# Interface mutations in a minibinder against a Bacillaceae FeS assembly protein

The starting design was a helical minibinder of 64 residues that had no reliably predicted position on its target, an FeS assembly protein from Bacillaceae (possibly a single domain of it). All structures here were modelled, and each effect came from comparing computed interfaces, not from measurement.

Target sequence: MYNSIIVDYFSKPRHSGDMIDANRELKIGNSVCGDTIFMKIKVMDGKVVDAKYKAYGCATSLATADIFADYIIGKSIAEIGQLLTHEIDRMLGDLEPPQMHCLNILHDLFEQILSEA

Starting binder sequence: SKKERLAYFLKILEDNGEEDSMNGKEVAEIMAQLFPEFRELYEQGNYREIYRKAKEILKEEEDD

Predicted complex (target, then binder):
């Protein structure tokens, strides 16, 4: 069973694709097995102006990538860095136990975007 | 729209579900959550019929 947030983002991806002029890249997992996310981001003057991703894995992990990309576009790195742990934990909605690993994926994405400054 | 979502689901199965770890059961489950007309077929395990109906819906609206 998938919550309404996961269903919406999985069924109507907003940022799937590639980006030629990206200046930051985030990566989750590897291409051998498991969930993988390749995300390309363009940051200008400390602000995320665009983000695109390609992802492989379960529906929740694909939705996680799209939710993250949708959240960061239009925000400064400083704003992203101020988001609290419990606020991040709510971004995916109420997850079922098998889906909980996507919170780790989401936190890893936040950690990576903040560490490339 | 419903039509855009159905087209995307069929594309996912073509791009990922046949070659990657994502499977057709997962896509069918989400289709049944979004569109009640697929719920009974999903519960019966008849995912092929779900996909056939989705293709039929897309084809009919494009032929107008």
């Amino acid at each position: 069973m998938y919550n309404s947030i996961i269903v919406d983002y999985f069924s109507k991806p907003r940022h799937s694709g590639d980006m030629i002029d990206a200046n930051r890249e985030l990566k989750i997992g590897n291409s051998v097995c498991g969930d993988t996310i390749f995300m390309k981001i363009k940051v200008m003057d400390g602000k995320v102006v665009d983000a695109k991703y390609k992802a492989y894995g379960c529906a929740t992990s694909l939705a996680t990538a799209d939710i993250f990309a949708d959240y960061i576009i239009g925000k400064s790195i400083a704003e992203i860095g101020q988001l609290l742990t419990h606020e991040i934990d709510r971004m995916l909605g109420d997850l079922e136990p098998p889906q909980m690993h996507c919170l780790n994926i989401l936190h890893d994405l936040f950690e990576q975007i903040l560490s490339e400054a | 729209s419903k039509k855009e979502r159905l087209a995307y689901f069929l594309k996912i199965l073509e791009d990922n579900g046949e070659e990657d770890s994502m499977n057709g059961k997962e896509v069918a489950e989400i289709m049944a959550q979004l569109f009640p007309e697929f719920r009974e077929l999903y519960e019966q395990g008849n995912y092929r019929e779900i996909y056939r109906k989705a293709k039929e819906i897309l084809k009919e609206e494009e032929d107008d």

Every mutation was made in the binder. Each variant was built from the best design at that point, called the parent, and compared with it.

## E26->P and I30->M

The first variant changed E26 and I30, both in helix 2. With the parent unplaced, neither had an identifiable partner on the target. Against the parent, the variant lost on predicted affinity and was dropped.

It also lacked a dependable pose, so contacts could not explain the loss. Proline tends to disrupt helices, but its effect was not separated from that of the methionine.

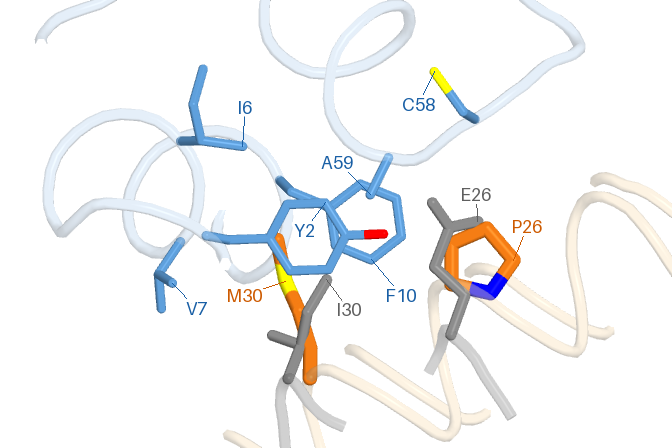
E26->P and I30->M near target Y2, V7, F10, C58 and A59, with old side chains in gray, new ones in orange and target residues in blue. These views use one predicted model apiece and draw its polar contacts as dashes; some don't hold up in repeat predictions, and the text doesn't count them.

## Y8->N

This mutation replaced a large aromatic residue in helix 1, which had no assignable contacts, with a small amide. The predicted verdict on Y8->N was greatly improved binding, and the variant became the parent.

The binder now settled into a defined pose, with helices 1 and 2 against the target. N8 hydrogen-bonded to the backbone of target S11 and rested against target P13. A short polar side chain probably suited this spot because it could reach the exposed backbone while letting the helix lie close, which tyrosine may have prevented.

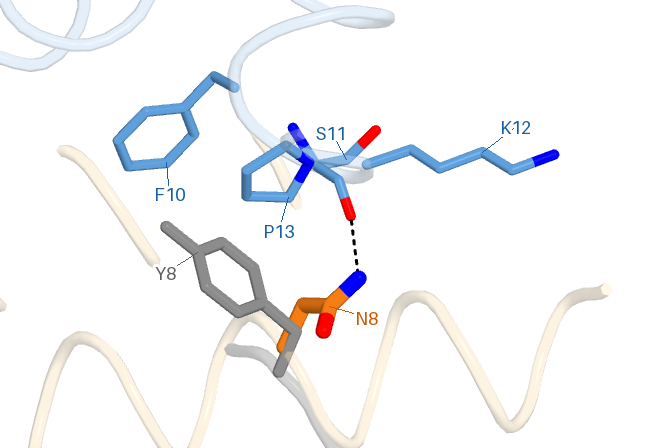
Y8->N beside target F10, S11, K12 and P13.

## Q33->L

Q33, in helix 2, lay against target Y2 and hydrogen-bonded to its backbone. As a variant of the parent, Q33->L was predicted to be a much weaker binder, and the glutamine stayed.

The binder could no longer be placed with confidence. Leucine is similar in size to glutamine, but its side chain cannot form hydrogen bonds, which suggested that the bond to the target backbone helped anchor helix 2.

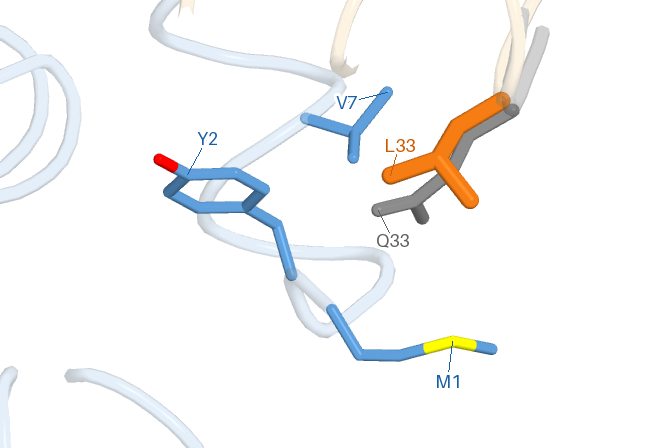
Q33->L laid onto the parent's pose, with target M1, Y2 and V7.

## L34->A

L34, the next residue along helix 2, made a hydrophobic contact with target V7. Introducing L34->A sharply lowered the binder's predicted affinity, and the mutation was not kept.

No clear binding mode remained. Alanine is well tolerated in helices, so the likelier cause was its size: a methyl group would fall short of target V7 and leave a gap in the nonpolar packing.

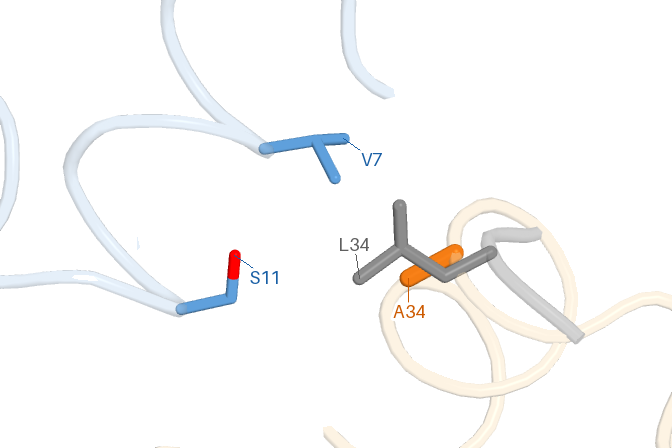
L34->A near target V7 and S11.

## R5->S, N8->T and F9->Y

These mutations all fell in helix 1. R5 formed a salt bridge with target D8, hydrogen-bonded to target S11 and lay along target S11 and K12. N8 held the backbone of target S11 and touched target P13, while F9 leaned on target F10 and S11. Against the parent, this variant lost heavily on predicted affinity and was discarded.

Its placement was uncertain. Serine could not supply the salt bridge, threonine has a shorter reach than asparagine, and tyrosine added a hydroxyl to a packed ring. Any of these could have contributed.

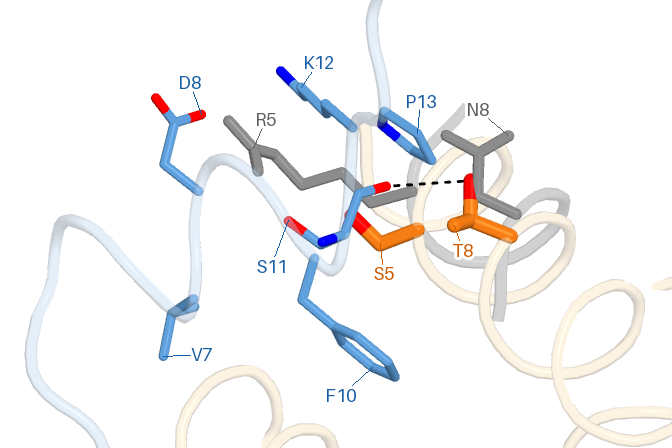
N8->T and R5->S with target D8, F10, S11, K12 and P13.

## E29->I

E29, in helix 2, hydrogen-bonded to the backbone of target M1 and contacted target Y2. The computed verdict on E29->I was reduced binding, so the parent was unchanged.

The binder stayed docked and I29 still touched target Y2, but the hydrogen bond was gone. That polar link to the target's N-terminus appeared to help without being essential to the pose.

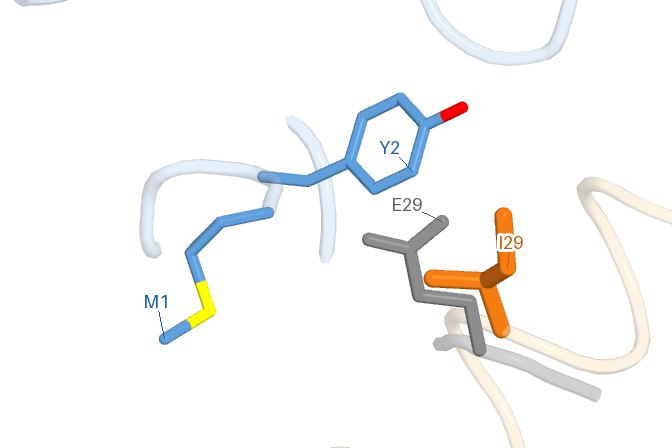
E29->I next to target M1 and Y2.

## Q33->F

Here an aromatic ring replaced the helix 2 glutamine that contacted target Y2 and bonded to its backbone. Q33->F was modelled as a far weaker binder than the parent and was set aside.

The complex lost its defined arrangement. Although phenylalanine can stack with tyrosine, any such gain seemed not to offset the missing hydrogen bond or the extra bulk. Together with Q33->L, this suggested that hydrophobic contact alone was insufficient here.

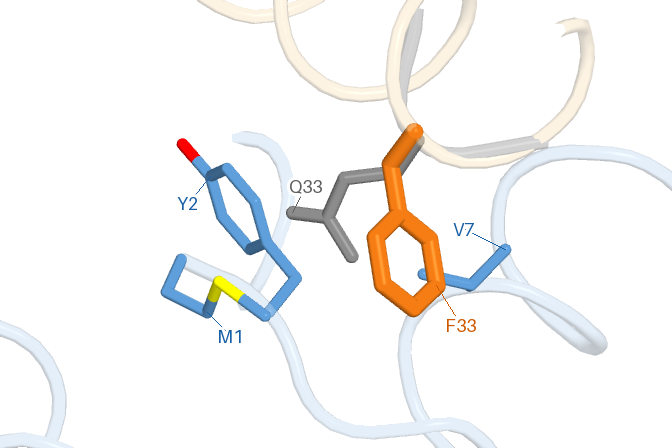
Q33->F superimposed on the parent's pose, with target M1, Y2 and V7.

## E26->W and Q33->I

In the docked parent, E26 hydrogen-bonded to target Y2 and to the backbone of target A59, and it fitted against target C58 and A59. Two turns further along helix 2, Q33 held the backbone of target Y2. Introducing E26->W and Q33->I greatly lowered predicted affinity, and neither was retained.

No trustworthy pose emerged. Both mutations put hydrophobic groups where polar ones had been bonded to the target. The earlier losses at position 33 suggested that isoleucine alone might have been enough, so the cost of tryptophan remained unknown.

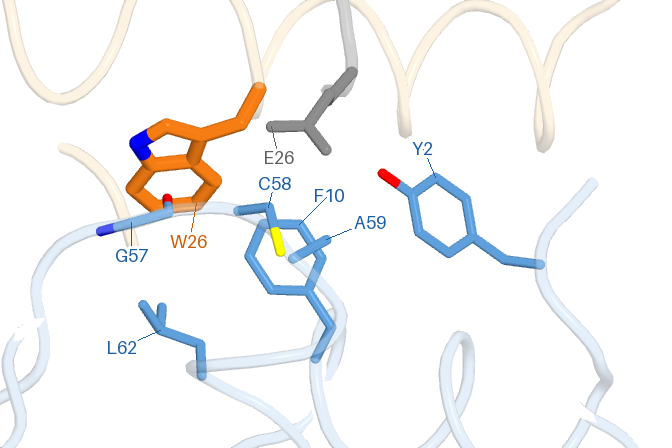
E26->W among target Y2, F10, C58, A59 and L62.

## N8->H, D20->E and D64->N

N8 bonded to the backbone of target S11 and touched target P13, whereas the binder's loop residues D20 and D64 had no lasting contact with the target. Against the parent, the variant lost on computed affinity and was not carried forward.

H8 sat against target S11 and P13, but its hydrogen bond went to the backbone of target F10. E20 and N64 remained off the interface. The larger imidazole may have fitted less well than asparagine, although indirect effects of the loop mutations could not be excluded.

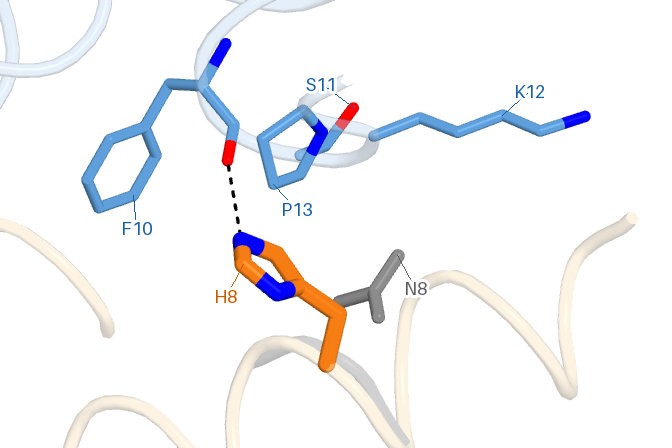
N8->H beside target F10, S11, K12 and P13.

## E4->R, R5->M and I30->L

In helix 1, E4 only grazed target K12, while R5 paired with target D8 and contacted target S11 and K12. In helix 2, I30 nestled against target Y2, V7 and F10. The predicted verdict on this combination was severely reduced binding, and the parent stood.

The variant found no settled position. Methionine could not keep the salt bridge, and arginine at position 4 would bring positive charge near target K12. Leucine, though as hydrophobic as isoleucine, branches differently and may have fitted poorly. These possible costs could not be separated.

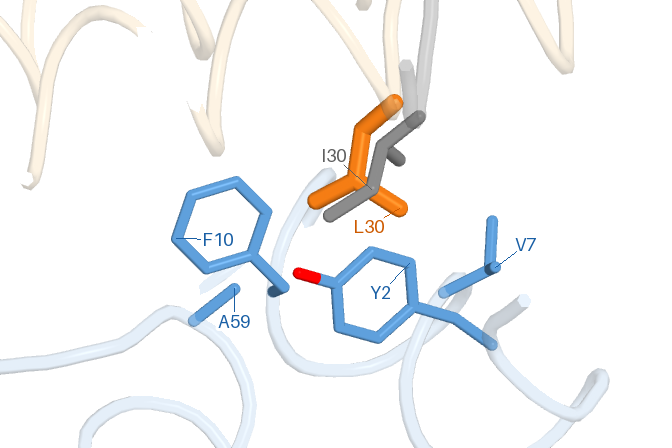
I30->L with target Y2, V7, F10 and A59.

## N8->H and L34->P

This variant changed both interface helices, at N8, which contacted target S11 and P13, and at L34, which covered target V7. It was predicted to be a much weaker binder than the parent and was dropped.

Its pose was unresolved. Because an earlier variant with H8 had stayed docked, proline was the likelier cause of the larger loss. It would both shorten the side chain facing target V7 and interrupt the backbone hydrogen bonding of helix 2.

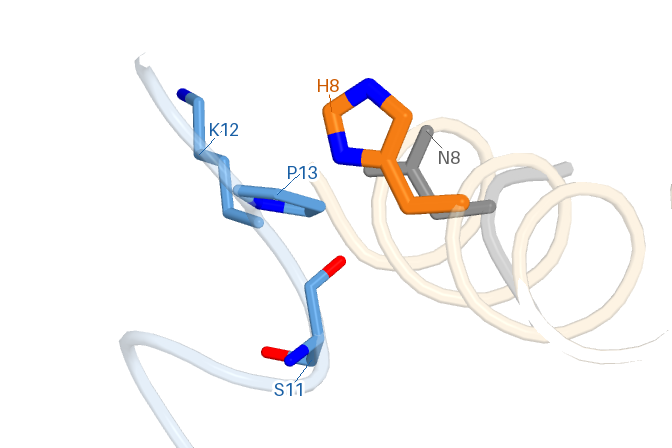
N8->H near target S11, K12 and P13.

## R5->N, F9->W and I30->Y

R5 supplied the salt bridge to target D8. F9 and I30 both pressed on target F10, with F9 also touching target S11 and I30 reaching target Y2 and V7. Introducing the three mutations cut modelled affinity steeply, and none was kept.

The binder had no convincing placement afterwards. Larger aromatics may have crowded the space around target F10, and asparagine lacked the charge and length of arginine. No single mutation could be blamed.

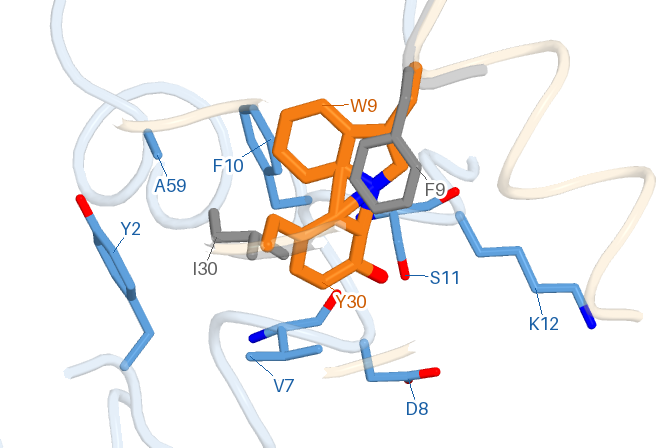
I30->Y and F9->W laid onto the parent's pose, with target Y2, V7, F10 and S11.

## N16->V, E26->R and I30->V

N16, in helix 1, made only a glancing contact with target Y56. E26 hydrogen-bonded to target Y2 and A59, and I30 lay on the patch formed by target Y2, V7 and F10. Against the parent, this variant lost by a wide margin on predicted affinity and was discarded.

No reliable contacts could be read from it. Arginine's side chain donates hydrogen bonds where glutamate's accepts them, so it probably could not reproduce the bonding at position 26. Valine may also have underfilled the patch at position 30, but neither effect was isolated.

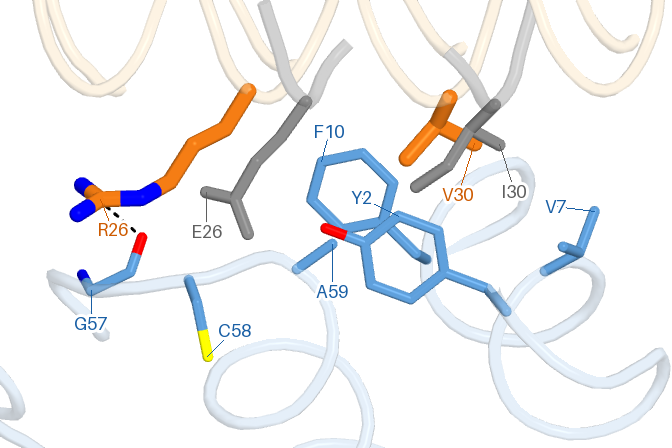
E26->R and I30->V with target Y2, V7, F10, C58 and A59.

## A7->K and N23->M

A7, in helix 1, had no persistent target contact, and N23, in helix 2, just brushed target G57. The computed verdict on A7->K with N23->M was improved binding, and both passed into the new parent.

M23 reached target F10, C58 and L62, while K7 stayed clear of the interface. Covering this hydrophobic patch with a longer, nonpolar side chain was the likely benefit, though the mutations were not tested apart. The gain came even though binder R5 now lay near the like charge of target K12.

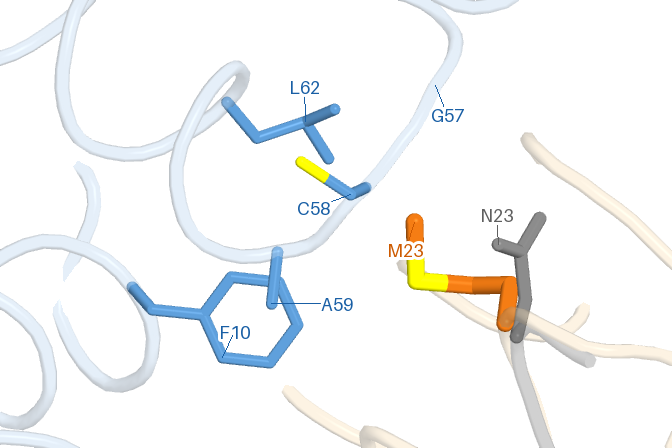
N23->M among target F10, G57, C58 and L62.

## I12->V, M23->F and R52->E

I12, in helix 1, touched target F10, and M23 covered target F10, C58 and L62. R52, in helix 4, made no regular contact with the target. This variant was predicted to be a stronger binder than the parent and replaced it, with all three mutations carried forward.

V12 and F23 kept the partners of the residues they replaced, and E52 gained none, so the contacts alone did not explain the improvement. A rigid ring may have covered the hydrophobic patch better than flexible methionine, but this variant could not assign the credit.

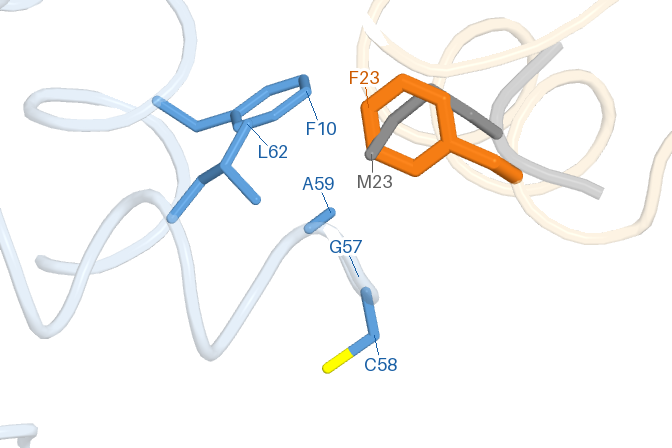
M23->F among target F10, G57, C58 and L62.

## N8->R, V27->W and Q33->M

N8 still bonded to the backbone of target S11 beside target P13. In helix 2, V27 abutted target F10, and Q33 lay against target M1 and Y2 while bonding to the latter's backbone. Introducing these mutations lowered expected affinity drastically, and the parent was retained.

The variant could not be docked with any certainty. Methionine lacked the amide that seemed important at position 33, while arginine and tryptophan put large groups where small ones had fitted. Lost bonds and crowding were both plausible causes.

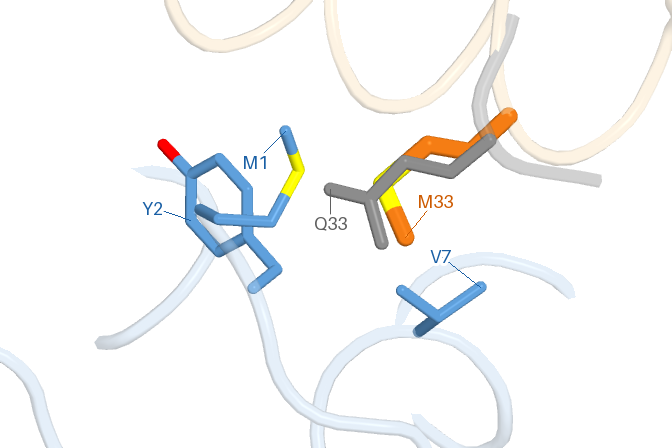
Q33->M next to target M1, Y2 and V7.

## F23->M, G24->A and D63->N

F23 sat on target F10, C58 and L62. Neither its helix 2 neighbor G24 nor the binder's loop residue D63 engaged the target consistently. Against the parent, the variant lost on modelled affinity and was not kept.

M23 touched the same patch as the phenylalanine, and A24 and N63 added no stable contacts. Position 23 was the most likely source of the loss, being the only one of these at the interface.

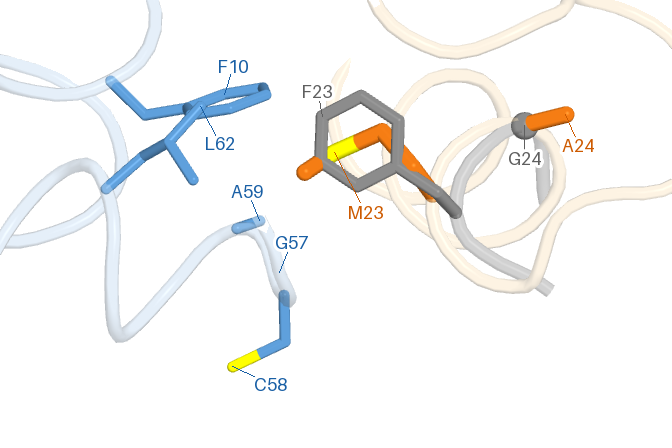
F23->M and G24->A with target F10, G57, C58 and L62.

## F23->M

This variant changed only the phenylalanine that covered target F10, C58 and L62. The predicted verdict on F23->M was reduced binding, so F23 stayed.

Methionine again met the same target residues, but this time the comparison isolated a computed preference for phenylalanine. The difference probably lay in the quality of packing, since a ring offers a broad surface to target F10 and gives up less flexibility on binding. It also supported a role for M23->F in the earlier gain.

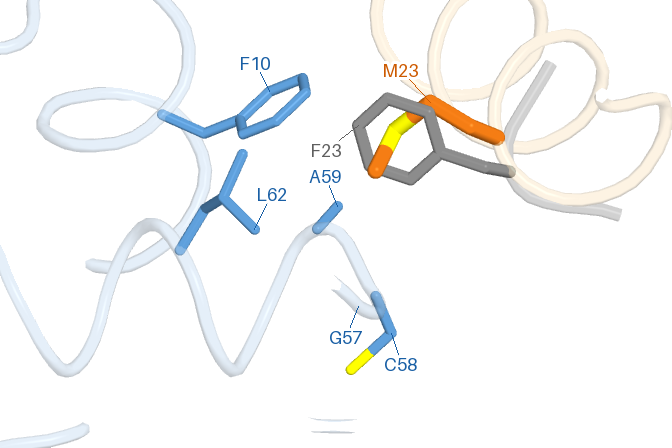
F23->M beside target F10, C58, A59 and L62.

## E26->F, I30->W and Q33->E

These mutations ran along one face of helix 2, where all three original residues touched target Y2. E26 also bonded to the backbone of target A59, I30 contacted target V7 and F10, and Q33 reached target M1. The variant was computed to be a far weaker binder than the parent and was set aside.

It had no well-defined pose. Phenylalanine could not make glutamate's hydrogen bonds, tryptophan may have overfilled position 30, and glutamate at position 33 exchanged a hydrogen-bond donor for a negative charge. Their individual shares were unknown.

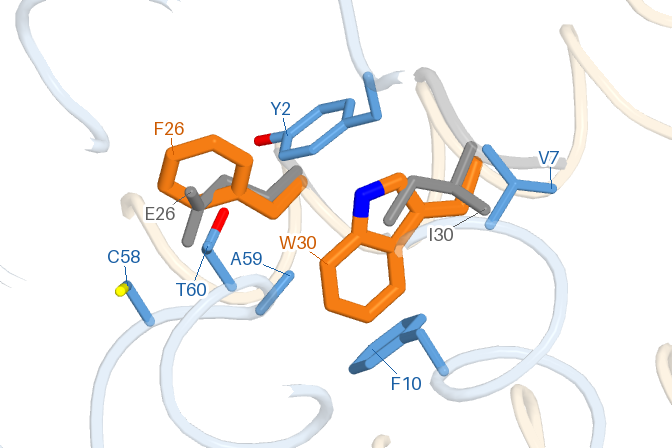
E26->F and I30->W overlaid on the parent's pose, with target Y2, V7, F10, C58 and A59.

## The final design

The best design overall was the variant that introduced I12->V, M23->F and R52->E. Relative to the start, it carried A7->K, Y8->N, I12->V, N23->F and R52->E. Its predicted binding was far better than that of the starting design, and its interface was modelled with confidence.

Final binder sequence: SKKERLKNFLKVLEDNGEEDSMFGKEVAEIMAQLFPEFRELYEQGNYREIYEKAKEILKEEEDD

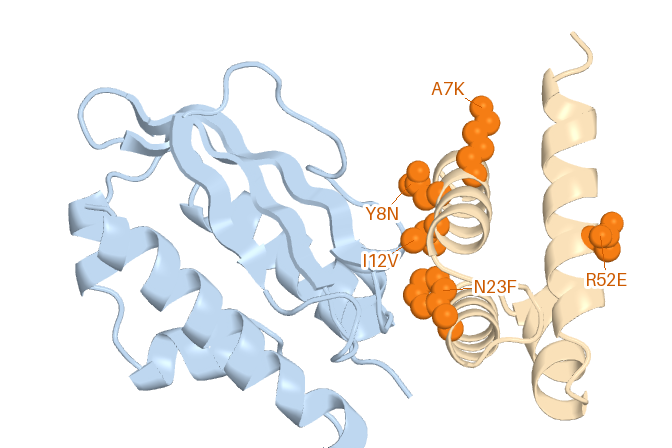
The final complex, with the target in pale blue, the binder in pale orange and side chains that differ from the start as orange spheres.

## What the target wanted from a binder

The predictions favored two helices that surrounded target F10 with hydrophobic side chains: binder F9, V12, F23, V27 and I30. Position 23 did best with an aromatic ring, which also covered target C58 and L62. Position 34 extended the nonpolar surface to target V7, where leucine served much better than alanine.

Around that core, the predictions favored polar side chains able to bond to the target's backbone. These were a compact asparagine at position 8 for target S11, glutamate at 26 for target A59, glutamate at 29 for target M1 and glutamine at 33 for target Y2. Binder R5 added a salt bridge to target D8. Single mutations supported the choices at positions 8, 23, 29, 33 and 34, whereas the case for R5, F9, V12, E26, V27 and I30 rested on contacts and combined mutations.

The changes to avoid, by these predictions, were hydrophobic replacements for the backbone-bonding residues, tyrosine at position 8 and a shortened side chain at position 34. Variants that removed R5, put proline in helix 2 or placed larger aromatics at positions 9, 27 or 30 also fared poorly, although each of those carried other mutations too.